The target is a transcription termination/antitermination NusG family protein from Mycoplasmopsis felis.

Target sequence: MNNFKWYMISTVRGKEKQVLESLNNRIVAENLTHDFDLNAIQDTGAFKMFLKYFLTAKENEKRLNGLDYTTSYINLYPGYIFVKMHMSDPAWFLIRNTQYVTGLVGSSGKGRNLLLLVL

Starting binder: SDKPFYFTDEQMEMLEEIAEILEEAIDDVDDLDDETEEERLDKIQDRFVKLYKKKKGSLNKVSDDEFTYSTKDFTVTFIFNDGDVEIRFENN

Co-folded model of the target and the binder:
Amino acid sequence: MNNFKWYMISTVRGKEKQVLESLNNRIVAENLTHDFDLNAIQDTGAFKMFLKYFLTAKENEKRLNGLDYTTSYINLYPGYIFVKMHMSDPAWFLIRNTQYVTGLVGSSGKGRNLLLLVL
Amino acid sequence: SDKPFYFTDEQMEMLEEIAEILEEAIDDVDDLDDETEEERLDKIQDRFVKLYKKKKGSLNKVSDDEFTYSTKDFTVTFIFNDGDVEIRFENN
């Protein structure tokens, strides 16, 4: 029970946040919260995306003039989200059957990530 | 075998460090009008390697485009391709 591990979920690129939100809703709705470390990440619970936040030039101009502004983000590992959990059969099935999930990264002893170099 | 690959907390911290080092390397490289995309990517790679060595202490060169970092528990392989960096974890 205390042996939670991190797993990598592959998704359709650009749908990572939708998948994260869907999984959070579905693990509660299907009563599987005990399989997930909901305190792993303070803001997103059991799930993690690696994000870089930035201000566009327009929003930075607002900030410098004392106006309200918004931040933007990019995903540093596009197409992947991470989850700290116990991989039970029901939890595995839930993840694999969530829209825009393309798989759980399998291992013949290996994991693989791709970083897309923006320029 | 179809078993999902898992990461430790240490490996997750390393993924964050790798991303931060890459972003720092990209930010450190000047954007010159007369350089090709390939020349810019080479500069980013060189800067990443230097920053990684500084922060993690070592990085083994396998080839011009391939590097490894090993602990007793796992090995990370970095493969620099045109436009991306492939990262592979292998548990001991």

Every structure and binding effect described here is a computer prediction rather than a measurement.

## Step 1

Problem: The starting binder is the parent. What happens with F7E in its N-terminal loop, I44V in helix 2, and E86F and R88K in strand 4?

Solution: The variant ranks far lower and has no reliable pose. In the parent, F7 hydrogen-bonds backbone to backbone with target W6 and rests against W6 and M8. A charged glutamate probably suits that greasy patch poorly, though the other edits may contribute.

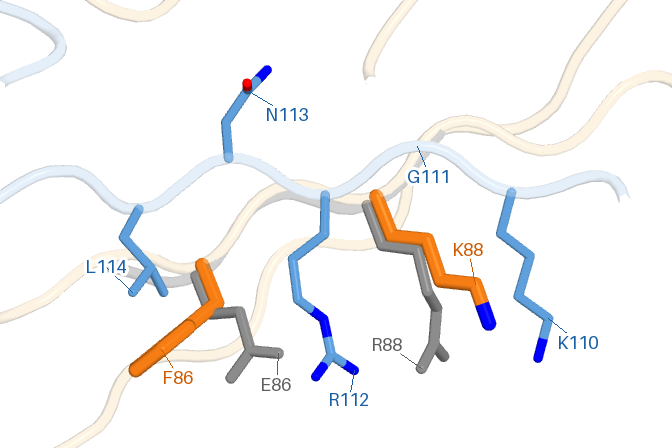
E86F and R88K overlaid on the parent's pose near target R112 and L114, with old side chains gray, new ones orange and target residues blue. The close-ups each come from a single predicted structure, whose polar contacts are dashed; the text counts only contacts that most of the models share.

## Step 2

Problem: How does M12A, in helix 1, compare with the parent?

Solution: It is expected to be a weaker binder. Methionine reaches target W6, F50 and F82, while alanine reaches only W6. Binder F7 also loses target M8, and binder L15 loses F50. This aromatic cluster seems to need a longer nonpolar side chain.

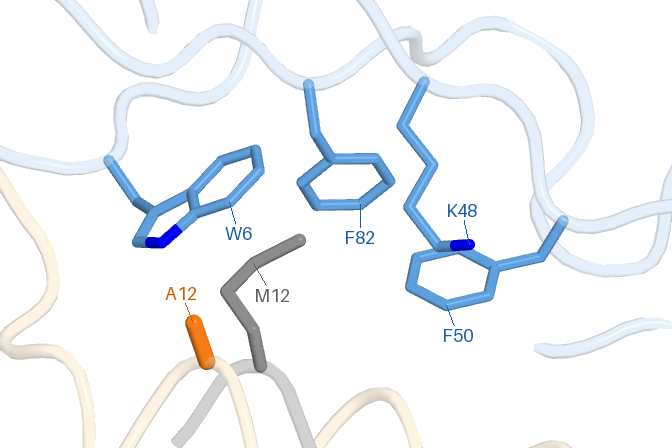
M12A with target W6, F50 and F82.

## Step 3

Problem: What does E16V do, one turn further along helix 1?

Solution: The design ranks lower. Valine keeps the contact with target F50 but cannot make glutamate's salt bridge to K48, and binder D9 loses its hydrogen bond to target W6. The lost charge may matter, as may valine's poor fit to helices.

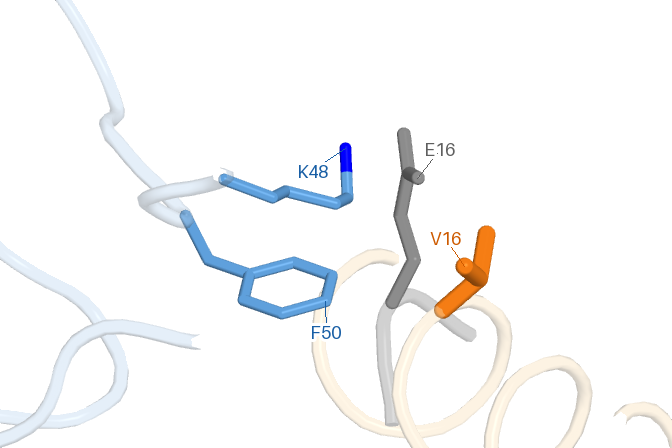
E16V with target K48 and F50.

## Step 4

Problem: What follows from F7T alone?

Solution: A much weaker binder is expected. Threonine preserves the backbone bond and contact with target W6 but falls short of M8. Nearby, binder D9 loses its links to target W6 and K84. The phenyl ring appears to seat this whole stretch in a way that backbone pairing alone cannot.

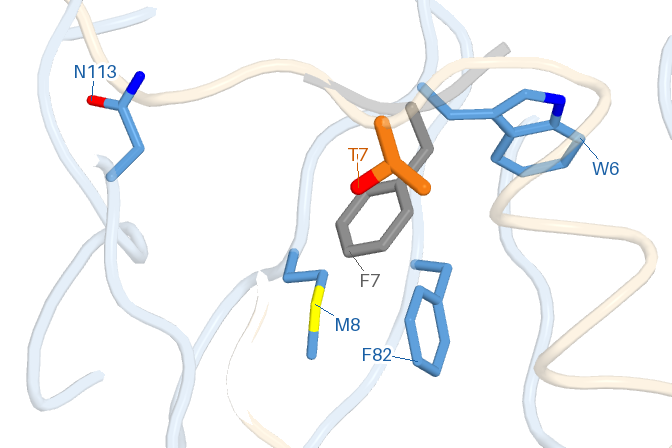
F7T with target W6, M8 and F82.

## Step 5

Problem: How do L15Y and D27Q in helix 1 fare alongside I87F and F89S in strand 4?

Solution: Together they rank lower. Tyrosine 15 keeps leucine's contacts with target F50 and F82 and its backbone bond to Y77, but no longer nestles against Y77. Binder E16 loses its bridge to target K48. Binder F87 gains contact with target Y77 and L114, including a backbone bond to the latter, yet the combination still falls short.

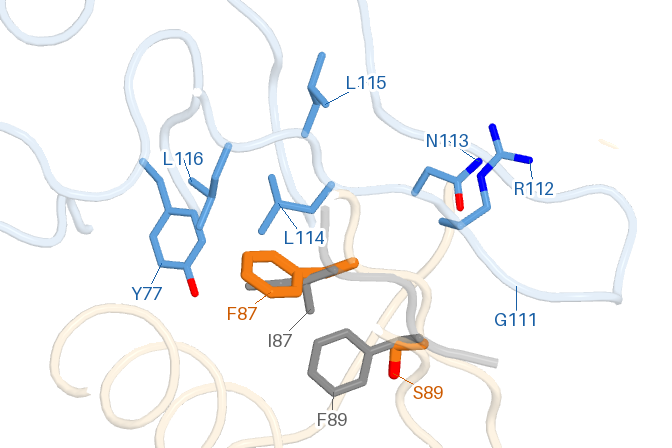
I87F and F89S with target Y77, N113 and L114.

## Step 6

Problem: Where does a design with D9V and E23D in helix 1, R40L in helix 2 and I87R in strand 4 land?

Solution: It ranks far lower, with no dependable placement on the target. Valine cannot reproduce D9's hydrogen bond to target W6 or salt bridge to K84. Aspartate shortens the side chain that reached target K52, and arginine 87 brings charge to a largely nonpolar area. Any of these could be responsible.

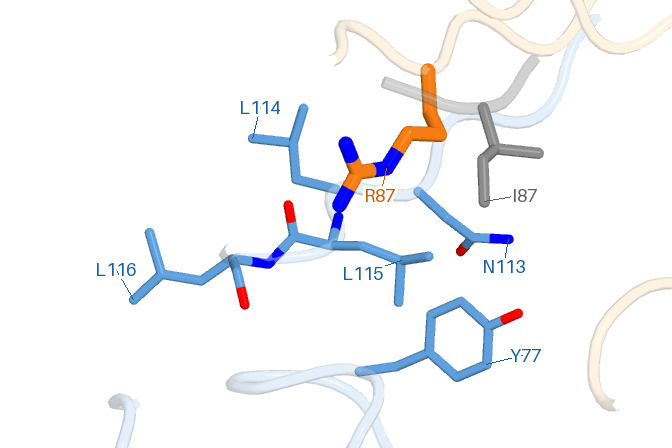
I87R overlaid on the parent's pose near target Y77 and L115.

## Step 7

Problem: What comes of K3E and F7D in the N-terminal loop, L22I in helix 1 and G83Q just before strand 4?

Solution: This is expected to be a far weaker binder, and its pose is uncertain. Binder L22 had touched target L117, and K3 had bonded to target S107 through its backbone. Removing the F7 ring is a plausible cause, since that was enough for a large drop in step 4.

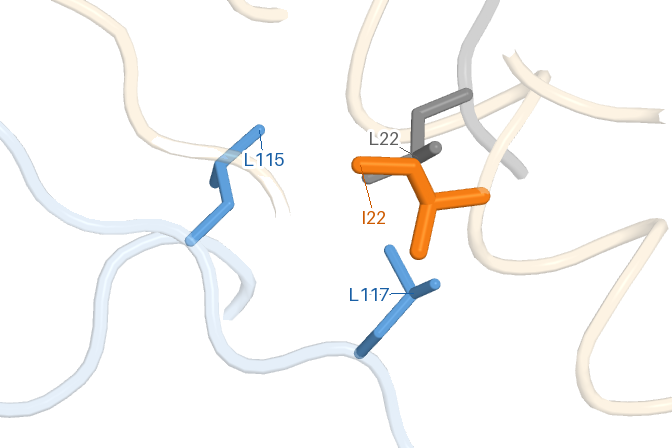
L22I overlaid on the parent's pose near target L115 and L117.

## Step 8

Problem: What is the effect of P4K in the N-terminal loop, L22E in helix 1, and D84E and N91F in strand 4?

Solution: The ranking falls sharply. Proline lay against target Y7 and L104, whereas lysine finds no lasting partner, and neighboring binder F5 loses its backbone bond to target V105. Binder E22 trades contact with target L117 for a salt bridge to K52. The new charge pair apparently cannot offset the losses.

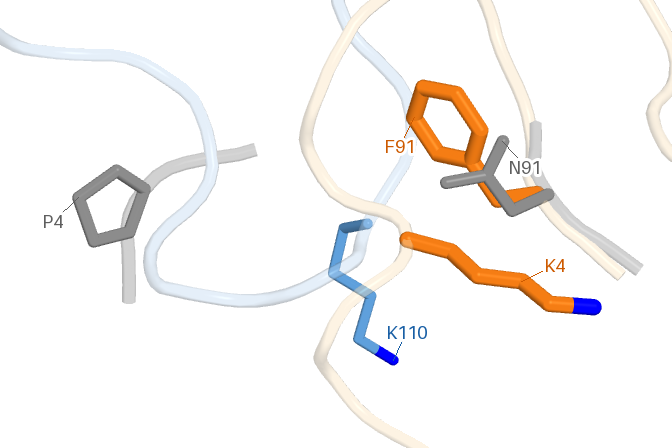
P4K and N91F near target K110, with the parent overlaid on the new pose.

## Step 9

Problem: How does the binder respond to D9N and L15D in helix 1, L41N in helix 2 and I87F in strand 4?

Solution: It ranks far lower, and no trustworthy pose emerges. Binder L15 sat among target F50, Y77 and F82, where burying an aspartate would likely be costly. The edits also remove the charge that paired with target K84 and the leucine that met target L119, so the cause is unresolved.

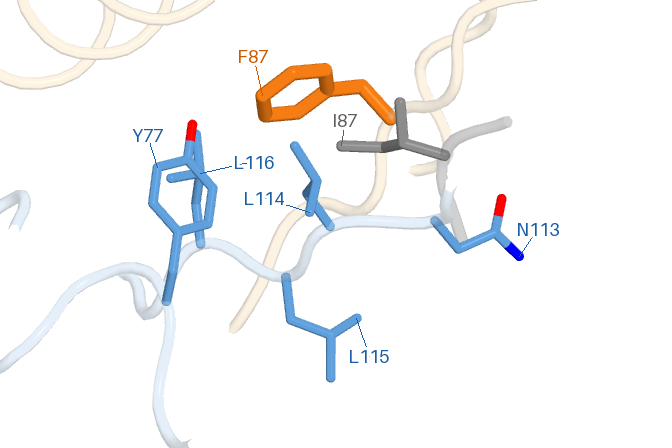
I87F with target Y77, L114 and L115.

## Step 10

Problem: What results from K3A and F5K in the N-terminal loop, M12Y in helix 1 and I87L in strand 4?

Solution: The prediction is a much weaker binder without a well-defined pose. A rigid tyrosine may not fit where methionine lay among target W6, F50 and F82. Lysine 5 also replaces a ring that rested on target S107. Neither effect is isolated.

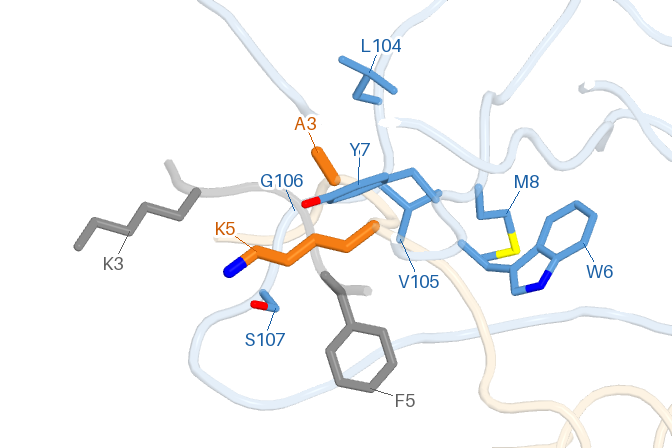
F5K and K3A overlaid on the parent's pose near target V105, G106 and S107.

## Step 11

Problem: How do F5H and F7H in the N-terminal loop perform with E23S in helix 1 and D84I in strand 4?

Solution: The variant ranks lower. Both histidines keep their backbone bonds, but H7 retains side-chain contact with target M8 while losing W6. Serine 23 makes a hydrogen bond to target K52 in place of a salt bridge and no longer reaches L76. These losses may outweigh gains such as binder I84 meeting target L116.

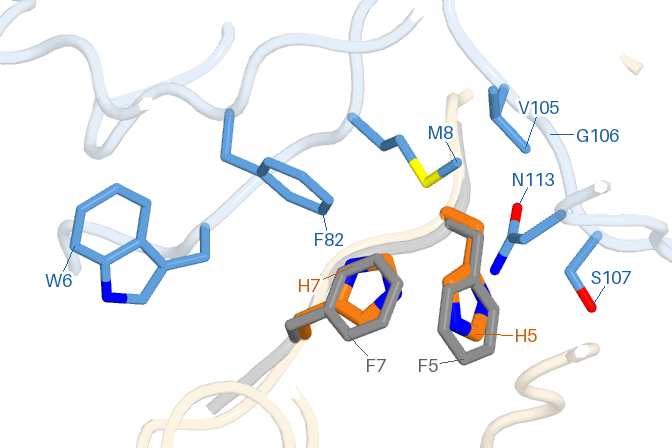
F5H and F7H with target W6, M8, V105 and S107.

## Step 12

Problem: What do F5L and Y6W in the N-terminal loop do when combined with G83F just before strand 4 and F89H within it?

Solution: The ranking is about the same. Binder L5 keeps the backbone bond to target V105, and the new tryptophan lies against target K5 and Y7 as tyrosine did. Positions 83 and 89 only graze the target. Binder E16 loses its bridge to target K48, suggesting that this pair is not essential.

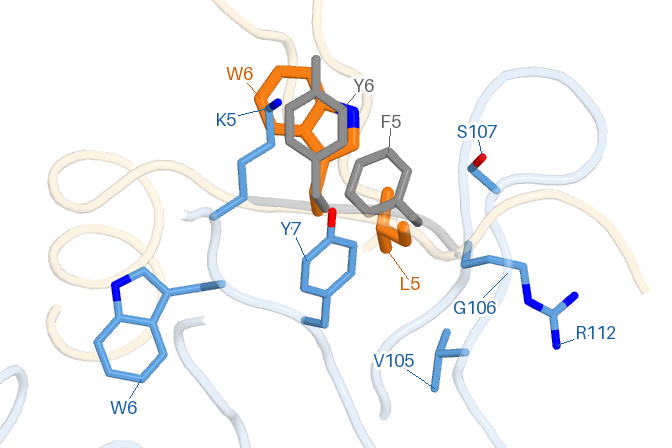
F5L and Y6W with target K5, Y7 and V105.

## Step 13

Problem: What does D27P do in helix 1?

Solution: It ranks about level with the parent. Aspartate had no consistent partner, and proline only brushes target K52 and F54. Binder D9 loses its polar links while binder I18 and A19 gain contact with target Y77 and F50, respectively. These shifts may roughly cancel.

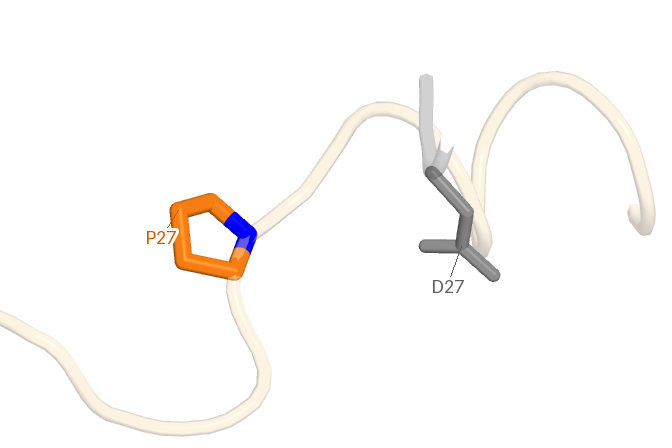
D27P with the parent overlaid on the new pose and no target residue close enough to draw.

## Step 14

Problem: What happens when E86K reverses a charge in strand 4?

Solution: Predicted binding hardly changes. Glutamate lay against target L114, and lysine lies against L116. Neither forms a salt bridge, so the side chain's carbon stem probably matters more than its charge.

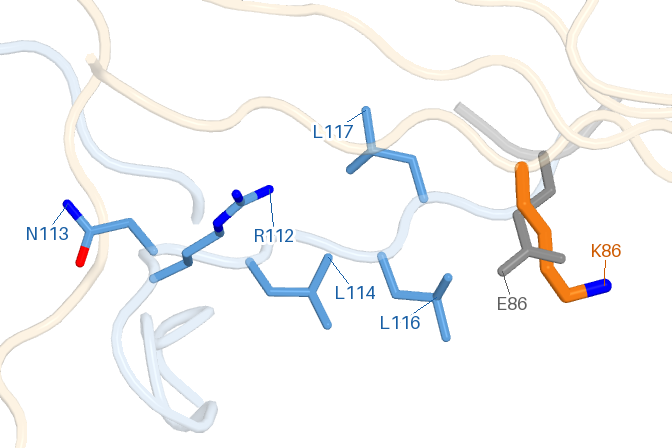
E86K with target L114 and L116.

## Step 15

Problem: How does Y6E, in the N-terminal loop, compare with the parent?

Solution: It is expected to be a stronger binder and becomes the new parent. Glutamate keeps tyrosine's contacts with target K5 and Y7 and adds a hydrogen bond to Y7. That bond may explain why it helps when the variant with tryptophan here did not. The positive charge of target K5 could also favor an acid, although no salt bridge appears.

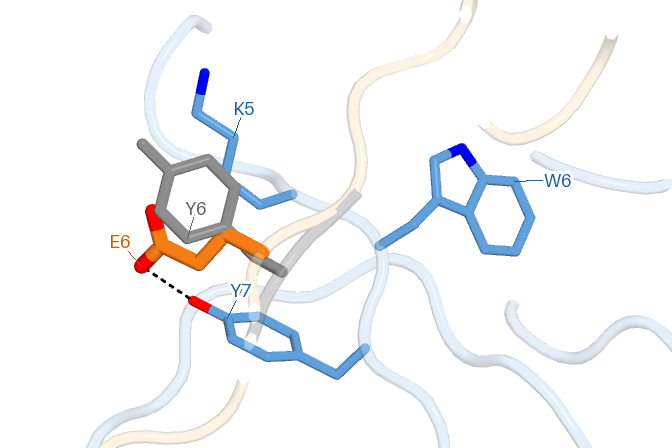
Y6E with target K5, W6 and Y7.

## Step 16

Problem: With Y6E in place, what follows from K3G in the N-terminal loop, D9E in helix 1, and D84E and R88H in strand 4?

Solution: The design ranks higher, and all four edits pass into the new parent. Arginine 88 had placed a positive charge beside target R112. Histidine instead rests against R112 and hydrogen-bonds to the backbone of target N113, plausibly easing repulsion. Binder E9 preserves the links to target W6 and K84, binder E84 meets target L117, and binder F7 now reaches target F82. Glycine 3 gives up the backbone bond to target S107. No single edit can take the credit.

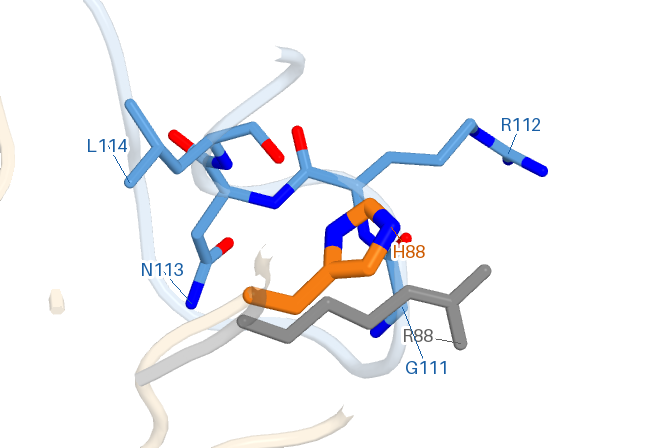
R88H with target R112, N113 and L114.

## Step 17

Problem: What does E86I do in strand 4 of this parent?

Solution: The two rank about equally, so the parent stays. Isoleucine contacts target L114, where glutamate in this parent contacts L115. As in step 14, one leucine partner replaces another, suggesting a tolerant position.

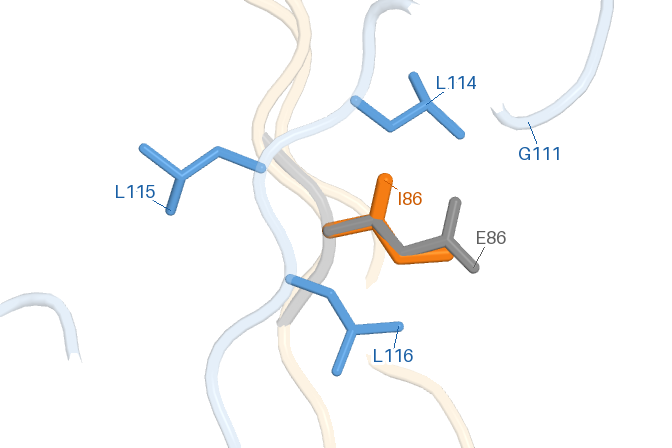
E86I with target L114 and L115.

## Step 18

Problem: How does H88L, also in strand 4, fare?

Solution: Expected binding is essentially unchanged, and the parent is kept. Leucine loses histidine's contact with target R112 and hydrogen bond to N113 but settles against L114. Binder L15 and F89 also gain contact with target L115. Histidine's bond therefore seems replaceable by nonpolar contact.

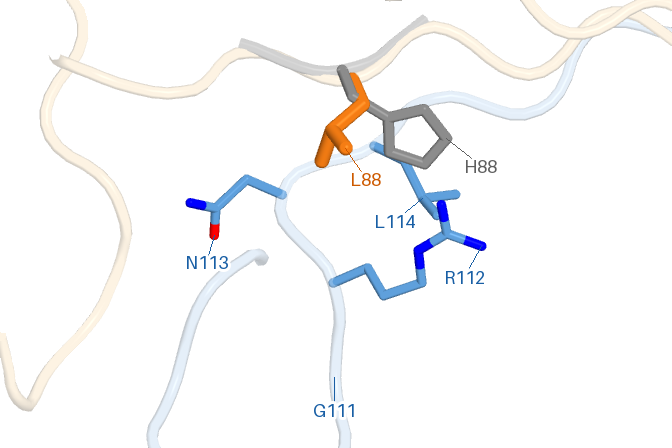
H88L with target R112, N113 and L114.

## What the predictions favor

The best design comes from step 16 and carries K3G, Y6E, D9E, D84E and R88H. It ranks far higher than the starting binder, and its interface is modelled with confidence.

Final binder: SDGPFEFTEEQMEMLEEIAEILEEAIDDVDDLDDETEEERLDKIQDRFVKLYKKKKGSLNKVSDDEFTYSTKDFTVTFIFNDGEVEIHFENN

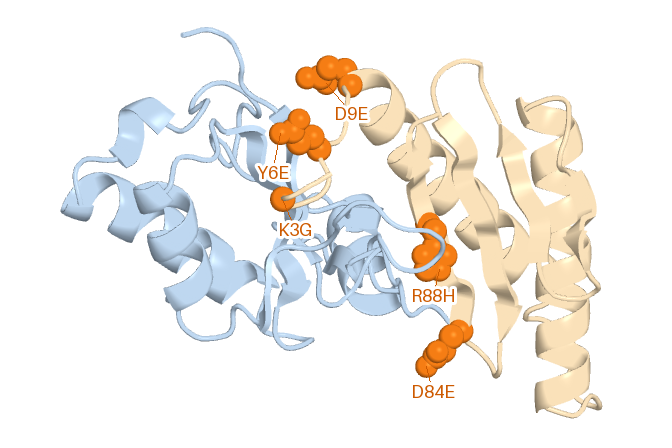
The final complex, with the target pale blue, the binder pale orange and side chains that differ from the start as orange spheres.

The predictions favor a binder whose N-terminal loop pairs its backbone with target V105 and W6 and whose first helix covers the target's aromatic patch. Single edits support phenylalanine at binder position 7, against target W6, M8 and F82, and methionine at 12, among target W6, F50 and F82. Combined edits suggest keeping binder P4 against target Y7 and L104, and binder L15 among target F50, Y77 and F82.

Acids suit the edges of this patch. Glutamate at binder position 6, bonding to target Y7, is the only improvement traced to one edit. Binder E9 and E23 pair with target K84 and K52. Glutamate is also preferred to valine at 16, though its bridge to target K48 is absent from the final model.

Binder strand 4 runs along the target's C-terminal loop and appears more forgiving. Position 86 accepts glutamate, lysine or isoleucine, and 88 does equally well with histidine or leucine.

The predictions argue against shrinking the side chains at binder positions 7 and 12. Less directly, they disfavor charge at 7 or 15, loss of P4, and a positive residue facing target R112.